# Shaping a minibinder against an Acinetobacter nuclease domain

The target is an Acinetobacter protein containing a Phage-Barnase-EndoU-ColicinE5/D-RelE like nuclease 2 domain; the sequence may cover just one domain.

Target sequence: MIREEKDQESWKDIHLDDIKNTPLEQFHPFEESMILKAGDTEEEALEIVSKEFELVDGIYSRKILLNAIQSWAIVSIDNLKHVVEKRKDARERFSKLAHLTLLNPFEVWKIKYSDGGFRLAFIGIFSGSKNHILLILKIDANNNVLWNFMQCELKKLNKHRLGELLYKK

The binder is a helical minibinder of 72 residues.

Starting sequence: SEEELKELKRQVKAIEDISEKVQNEYNEKMAKAGGDKEEKEKIEKEYMAKMKNLIKMEDAIIEEIKEVKAKQ

The site spans target strands bearing Arg62, Lys63, Leu65 and Trp72, and loops bearing Glu54, Asp57, Ile59 and Asn142. Every structure, gain, loss and neutral effect here is computed, not measured. Mutations are always in the binder, and each mutant is compared with the baseline, the best design so far.

## Helix 2 and the charged side chains

Suppose Glu58 were changed to Arg. Would the design become a poorer binder?

Result: Yes, a far poorer one is predicted, with no reliable pose. Glu58 only grazes target Ser61 and Arg62, but swapping an acid for a base beside Arg62 and Lys63 probably brings repulsion.

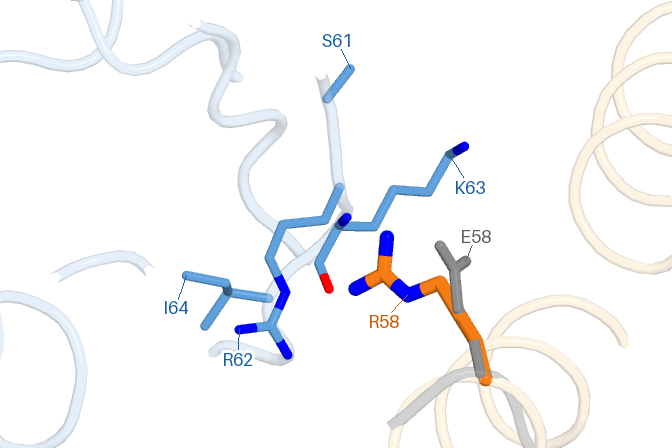
Glu58 to Arg, laid onto the baseline pose near target Ser61, Arg62 and Lys63, with the old side chain gray, the new one orange and target residues blue. Each close-up shows one of several predicted models, with close polar atoms joined by dashes; the text counts only contacts that most of the models share.

Are Lys56 to Glu, Glu58 to Lys and Lys69 to Leu together expected to increase affinity?

Result: No; a large decrease is expected, and the pose is uncertain. In the baseline, Lys56 rests on target Leu65 and Lys69 forms a salt bridge with target Asp57. Leucine cannot form that bridge, and position 58 again turns positive. Either could contribute.

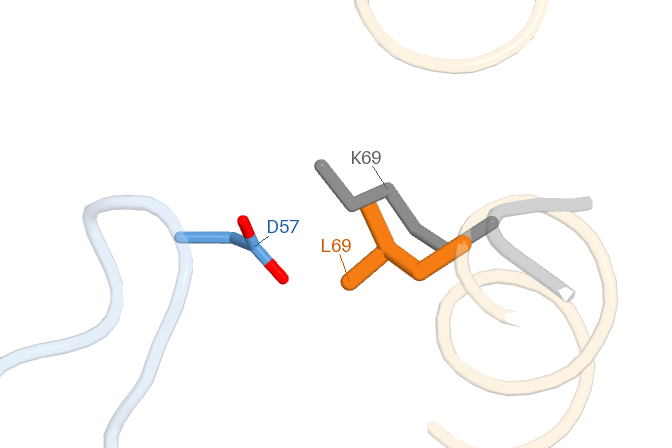
Lys69 to Leu, laid onto the baseline pose beside target Asp57.

Is binding lost with Lys56 to Val?

Result: No, it is predicted to be preserved. The shorter valine scarcely reaches target Leu65, suggesting that the lysine's contact there matters little. The baseline stays.

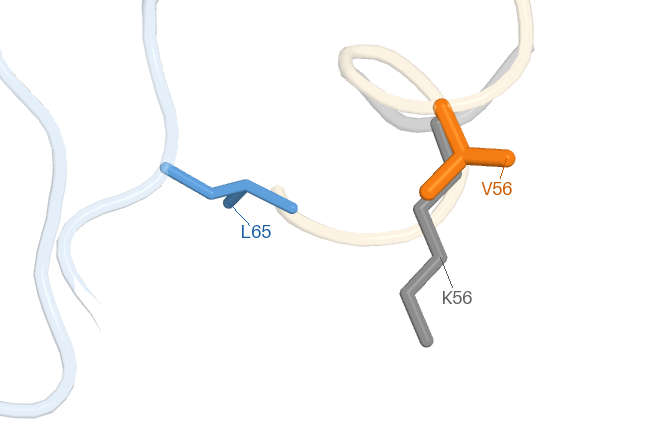
Lys56 to Val beside target Leu65.

## Helix 2 across the strands

How does Met48 to Phe look for binding?

Result: Promising: predicted binding improves. Methionine lies against target Trp72 alone, whereas phenylalanine also reaches Leu65, Gln70 and Ser71. The broad ring probably covers this partly nonpolar patch more fully. Phe48 joins the baseline.

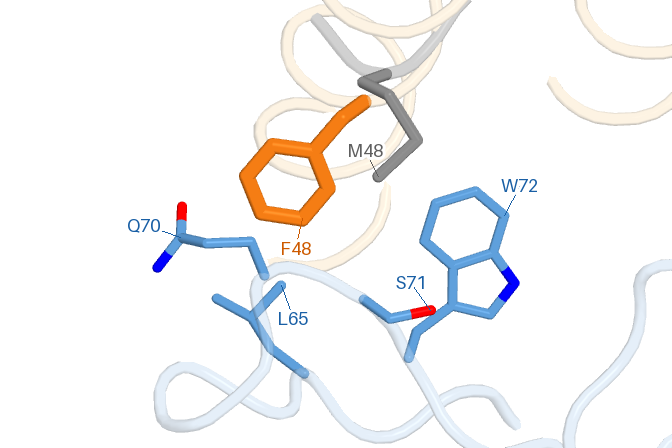
Met48 to Phe among target Leu65, Gln70, Ser71 and Trp72.

Suppose Phe48 to Tyr, Met51 to Ser and Ile55 to Thr were all present. Would this be a poorer binder?

Result: Yes, much poorer in the prediction, which finds no dependable pose. All three original residues press on target Trp72, with Met51 and Ile55 also meeting Lys63. Adding three hydroxyls while shrinking two side chains plausibly spoils the hydrophobic cluster, though no one mutation can be blamed.

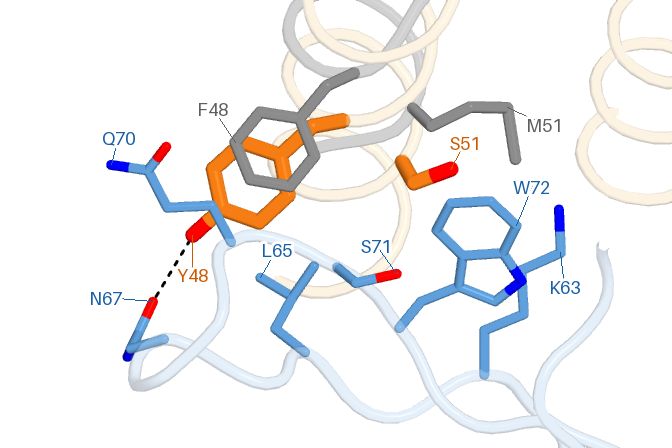
Phe48 to Tyr and Met51 to Ser near target Lys63, Leu65, Gln70 and Trp72.

Is Ile62 to Leu expected to increase affinity?

Result: No; essentially no change is expected. Leucine keeps the contact with target Arg62 and also touches target Ile59. These equally sized nonpolar side chains seem interchangeable here, and the baseline keeps isoleucine.

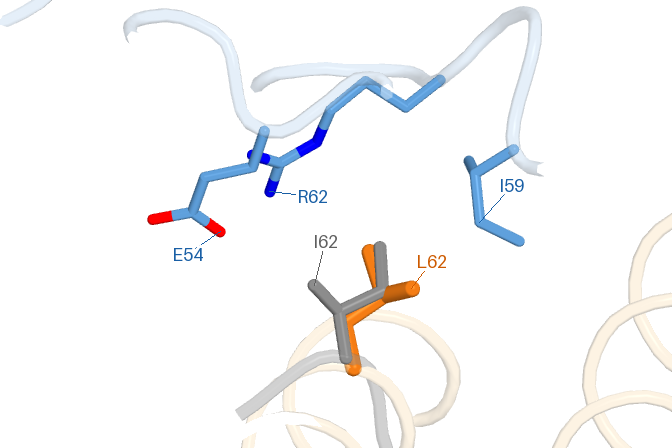
Ile62 to Leu near target Glu54, Ile59 and Arg62.

Is binding lost with Phe48 to Thr?

Result: Yes, predicted binding declines. Threonine only brushes target Gln70 and Trp72, giving up the ring's broad coverage. Binder Lys52 gains a hydrogen bond to target Gln70, and binder Lys66 a contact with target Val56, but these apparently cannot compensate.

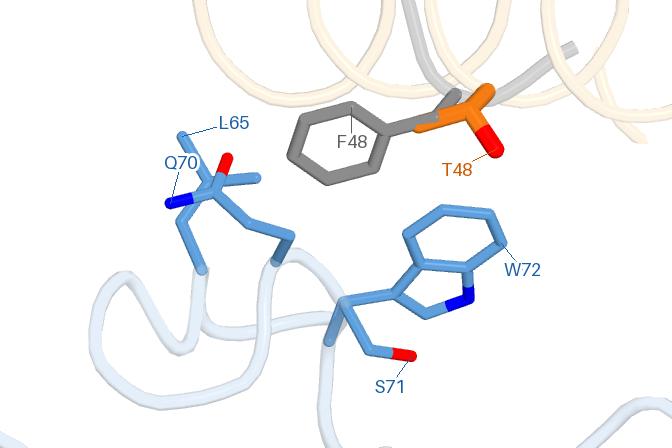
Phe48 to Thr among target Leu65, Gln70, Ser71 and Trp72.

How does Lys52 to Leu look for binding?

Result: Very poor; computed binding deteriorates sharply. Both residues lie against target Leu65. Binder Phe48 loses touch with target Ser71, while binder Glu16 gains a salt bridge to target Lys63. These small shifts do not explain so large a drop.

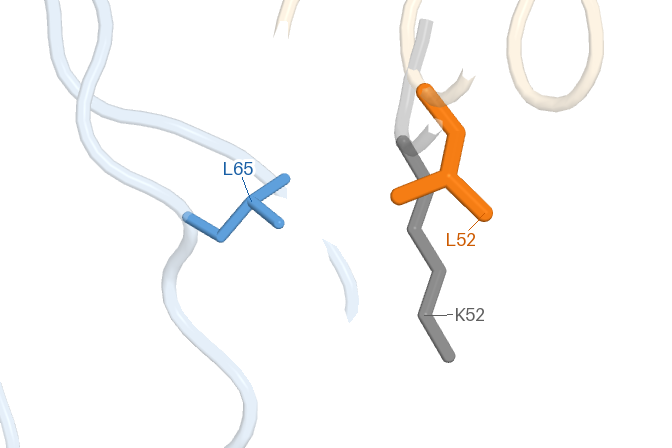
Lys52 to Leu beside target Leu65.

## The loops and the neighboring strand

Suppose Lys9 to Arg, Gln23 to Glu and Lys32 to Ala were present in helix 1. Would the binder be poorer?

Result: No, a better one is predicted. Where Lys9 rests against target Asp57, Arg9 forms a salt bridge, a pairing that suits its guanidinium group. Gln23 skims target Asn143, whereas Glu23 hydrogen-bonds to Asn142. Position 32 makes no lasting contact either way, and binder Ile65 now meets target Ile59. The credit cannot be divided, and all three mutations enter the baseline.

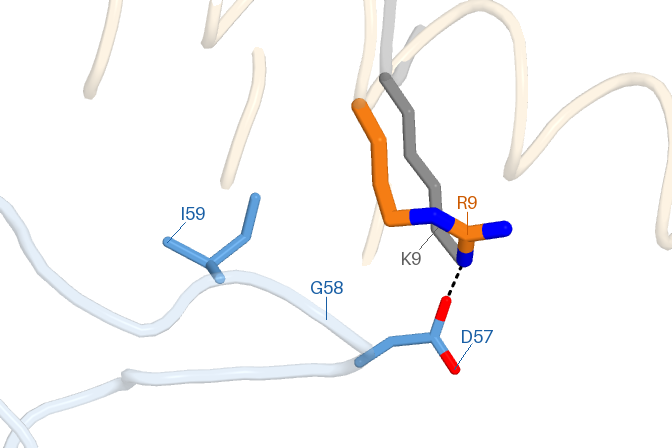
Lys9 to Arg near target Asp57, Gly58 and Ile59.

Are Glu23 to His, Ile55 to Met and Glu58 to Val expected to increase affinity?

Result: No; a steep decrease is expected, without a trustworthy pose. The mutant replaces a hydrogen-bond partner of target Asn142, the branched residue against target Lys63, Leu65 and Trp72, and the acid near target Arg62. Any of these could be responsible.

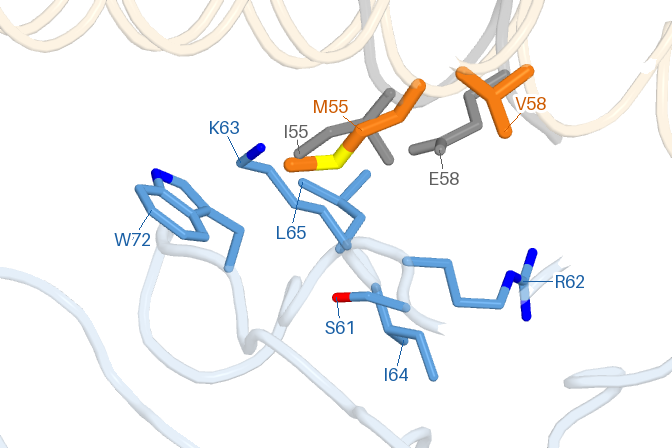
Ile55 to Met and Glu58 to Val near target Arg62, Lys63, Leu65 and Trp72.

Is binding lost with Asn27 to Lys?

Result: No, it holds in the model. The hydrogen bond from Asn27 to target Asn142 disappears, lysine finds no regular partner, and binder Tyr26 loses its contact with Asn142. Those contacts therefore seem dispensable, though the baseline keeps Asn27.

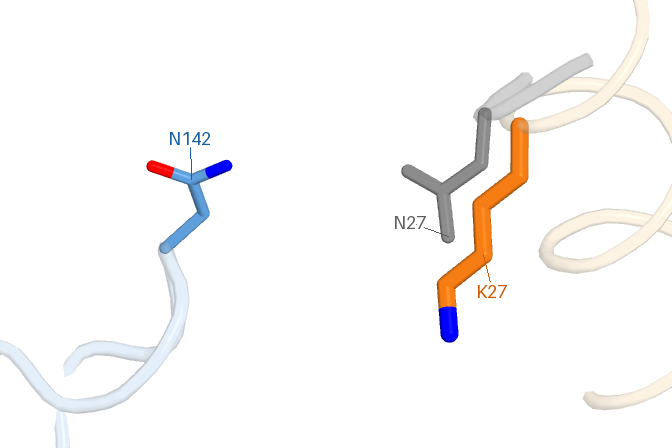
Asn27 to Lys beside target Asn142.

How do Leu5 to Asn, Tyr26 to Phe and Ile55 to Val look for binding?

Result: Very poor; predicted binding falls heavily and the pose is unresolved. In the baseline, Leu5 hardly touches target Asp57 and Tyr26 leans on target Asn142. Valine, one carbon smaller than isoleucine, may underfill the space by target Lys63, Leu65 and Trp72, but its effect is not isolated.

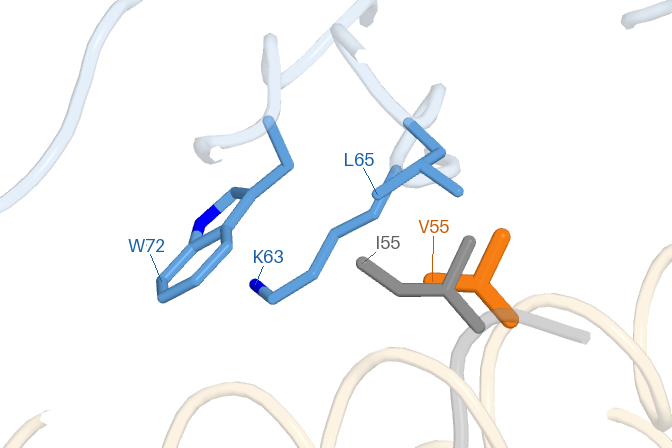
Ile55 to Val near target Lys63, Leu65 and Trp72.

Suppose Lys52 to Gln, Glu58 to Tyr and Ile62 to Leu were present. Would the binder be poorer?

Result: Yes, a poorer one is predicted. Gln52 still meets target Leu65, as binder Lys56 now does. Tyr58 only grazes the target, and Leu62 again adds target Ile59. Helix 1 loses three contacts with the target: Arg9's bridge to Asp57, Val12's touch on Ile59 and Asn27's bond to Asn142. Since Leu62 was neutral alone, suspicion falls on the other two mutations.

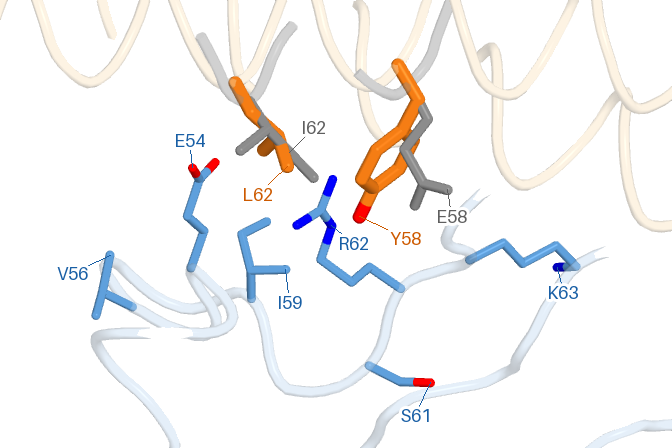
Ile62 to Leu and Glu58 to Tyr near target Ile59, Ser61, Arg62 and Lys63.

## Helix 1 beside Arg62 and Lys63

Is Val12 to Phe expected to increase affinity?

Result: Yes, an increase is expected. Valine reaches only target Ile59, while phenylalanine spans Ile59 and Arg62, and binder Glu58 gains a hydrogen bond to the backbone of target Lys63. An aromatic ring can suit both a hydrocarbon and an arginine, which may explain the gain. Phe12 joins the baseline.

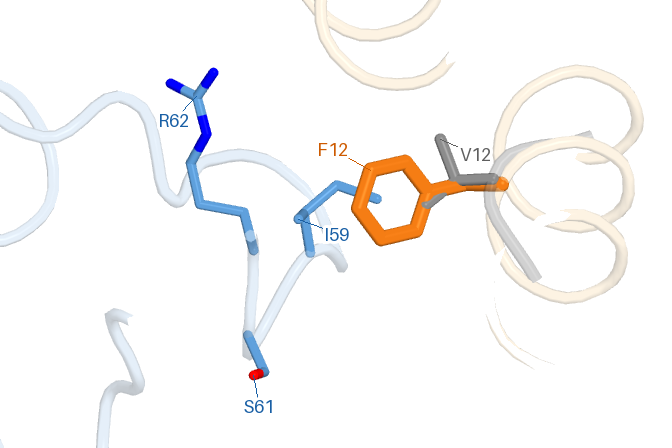
Val12 to Phe near target Ile59, Ser61 and Arg62.

Is binding lost with Glu16 to Trp?

Result: No, predicted binding is about the same. A salt bridge with target Lys63 gives way to packing against Ser61, Arg62 and Lys63. Binder Phe12 also picks up target Ser61, and binder Glu58 settles against target Lys63. The added packing seems only to offset the lost charge pair, so Glu16 stays.

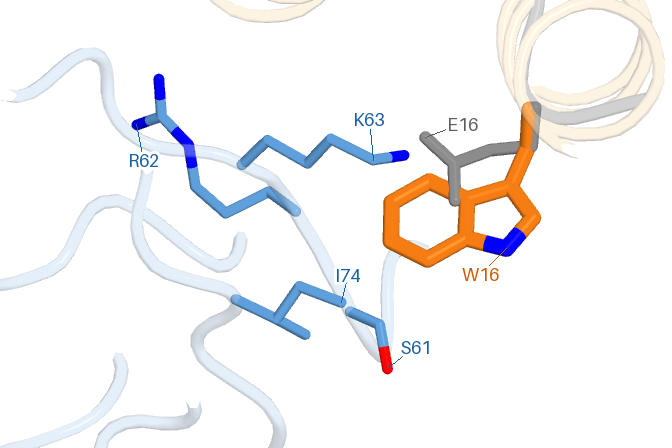
Glu16 to Trp near target Ser61, Arg62 and Lys63.

## The assembled interface

The best design carries Lys9 to Arg, Val12 to Phe, Gln23 to Glu, Lys32 to Ala and Met48 to Phe. It is predicted to bind far better than the start, with a confidently modelled interface.

Final sequence: SEEELKELRRQFKAIEDISEKVENEYNEKMAAAGGDKEEKEKIEKEYFAKMKNLIKMEDAIIEEIKEVKAKQ

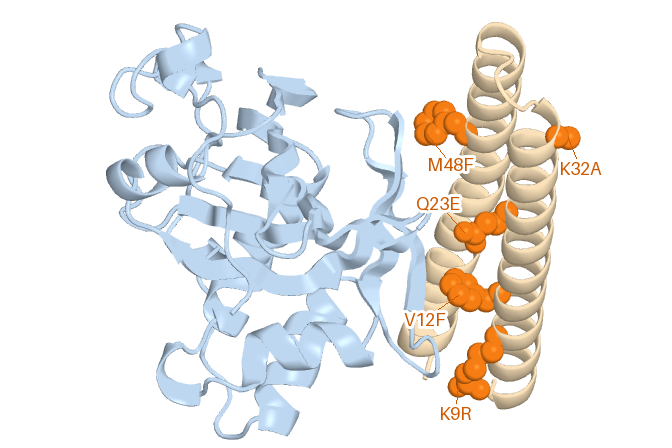
The final complex, with the target pale blue, the binder pale orange and side chains that differ from the start as orange spheres.

## What this target wants

The predictions favor a hydrophobic cluster of binder Tyr47, Phe48, Met51 and Ile55 around target Trp72, with a second aromatic patch from Phe12 over target Ile59 and Arg62. The two phenylalanines have the clearest support, since each helps alone.

Around these patches, the favored design matches charges. Binder Arg9 and Lys69 pair with target Asp57, Lys66 with target Glu54, Asp59 with target Arg62, and Glu16 with target Lys63. Binder Glu23 hydrogen-bonds to target Asn142, and Glu58 to the Lys63 backbone. Positions 16, 27, 56 and 62 each tolerate the one substitution tried alone.

The predictions argue against arginine at 58, threonine at 48 and leucine at 52. They also favor keeping Glu58 and Ile55, since every mutant replacing either fares worse, although Ile55 is only ever changed alongside other residues.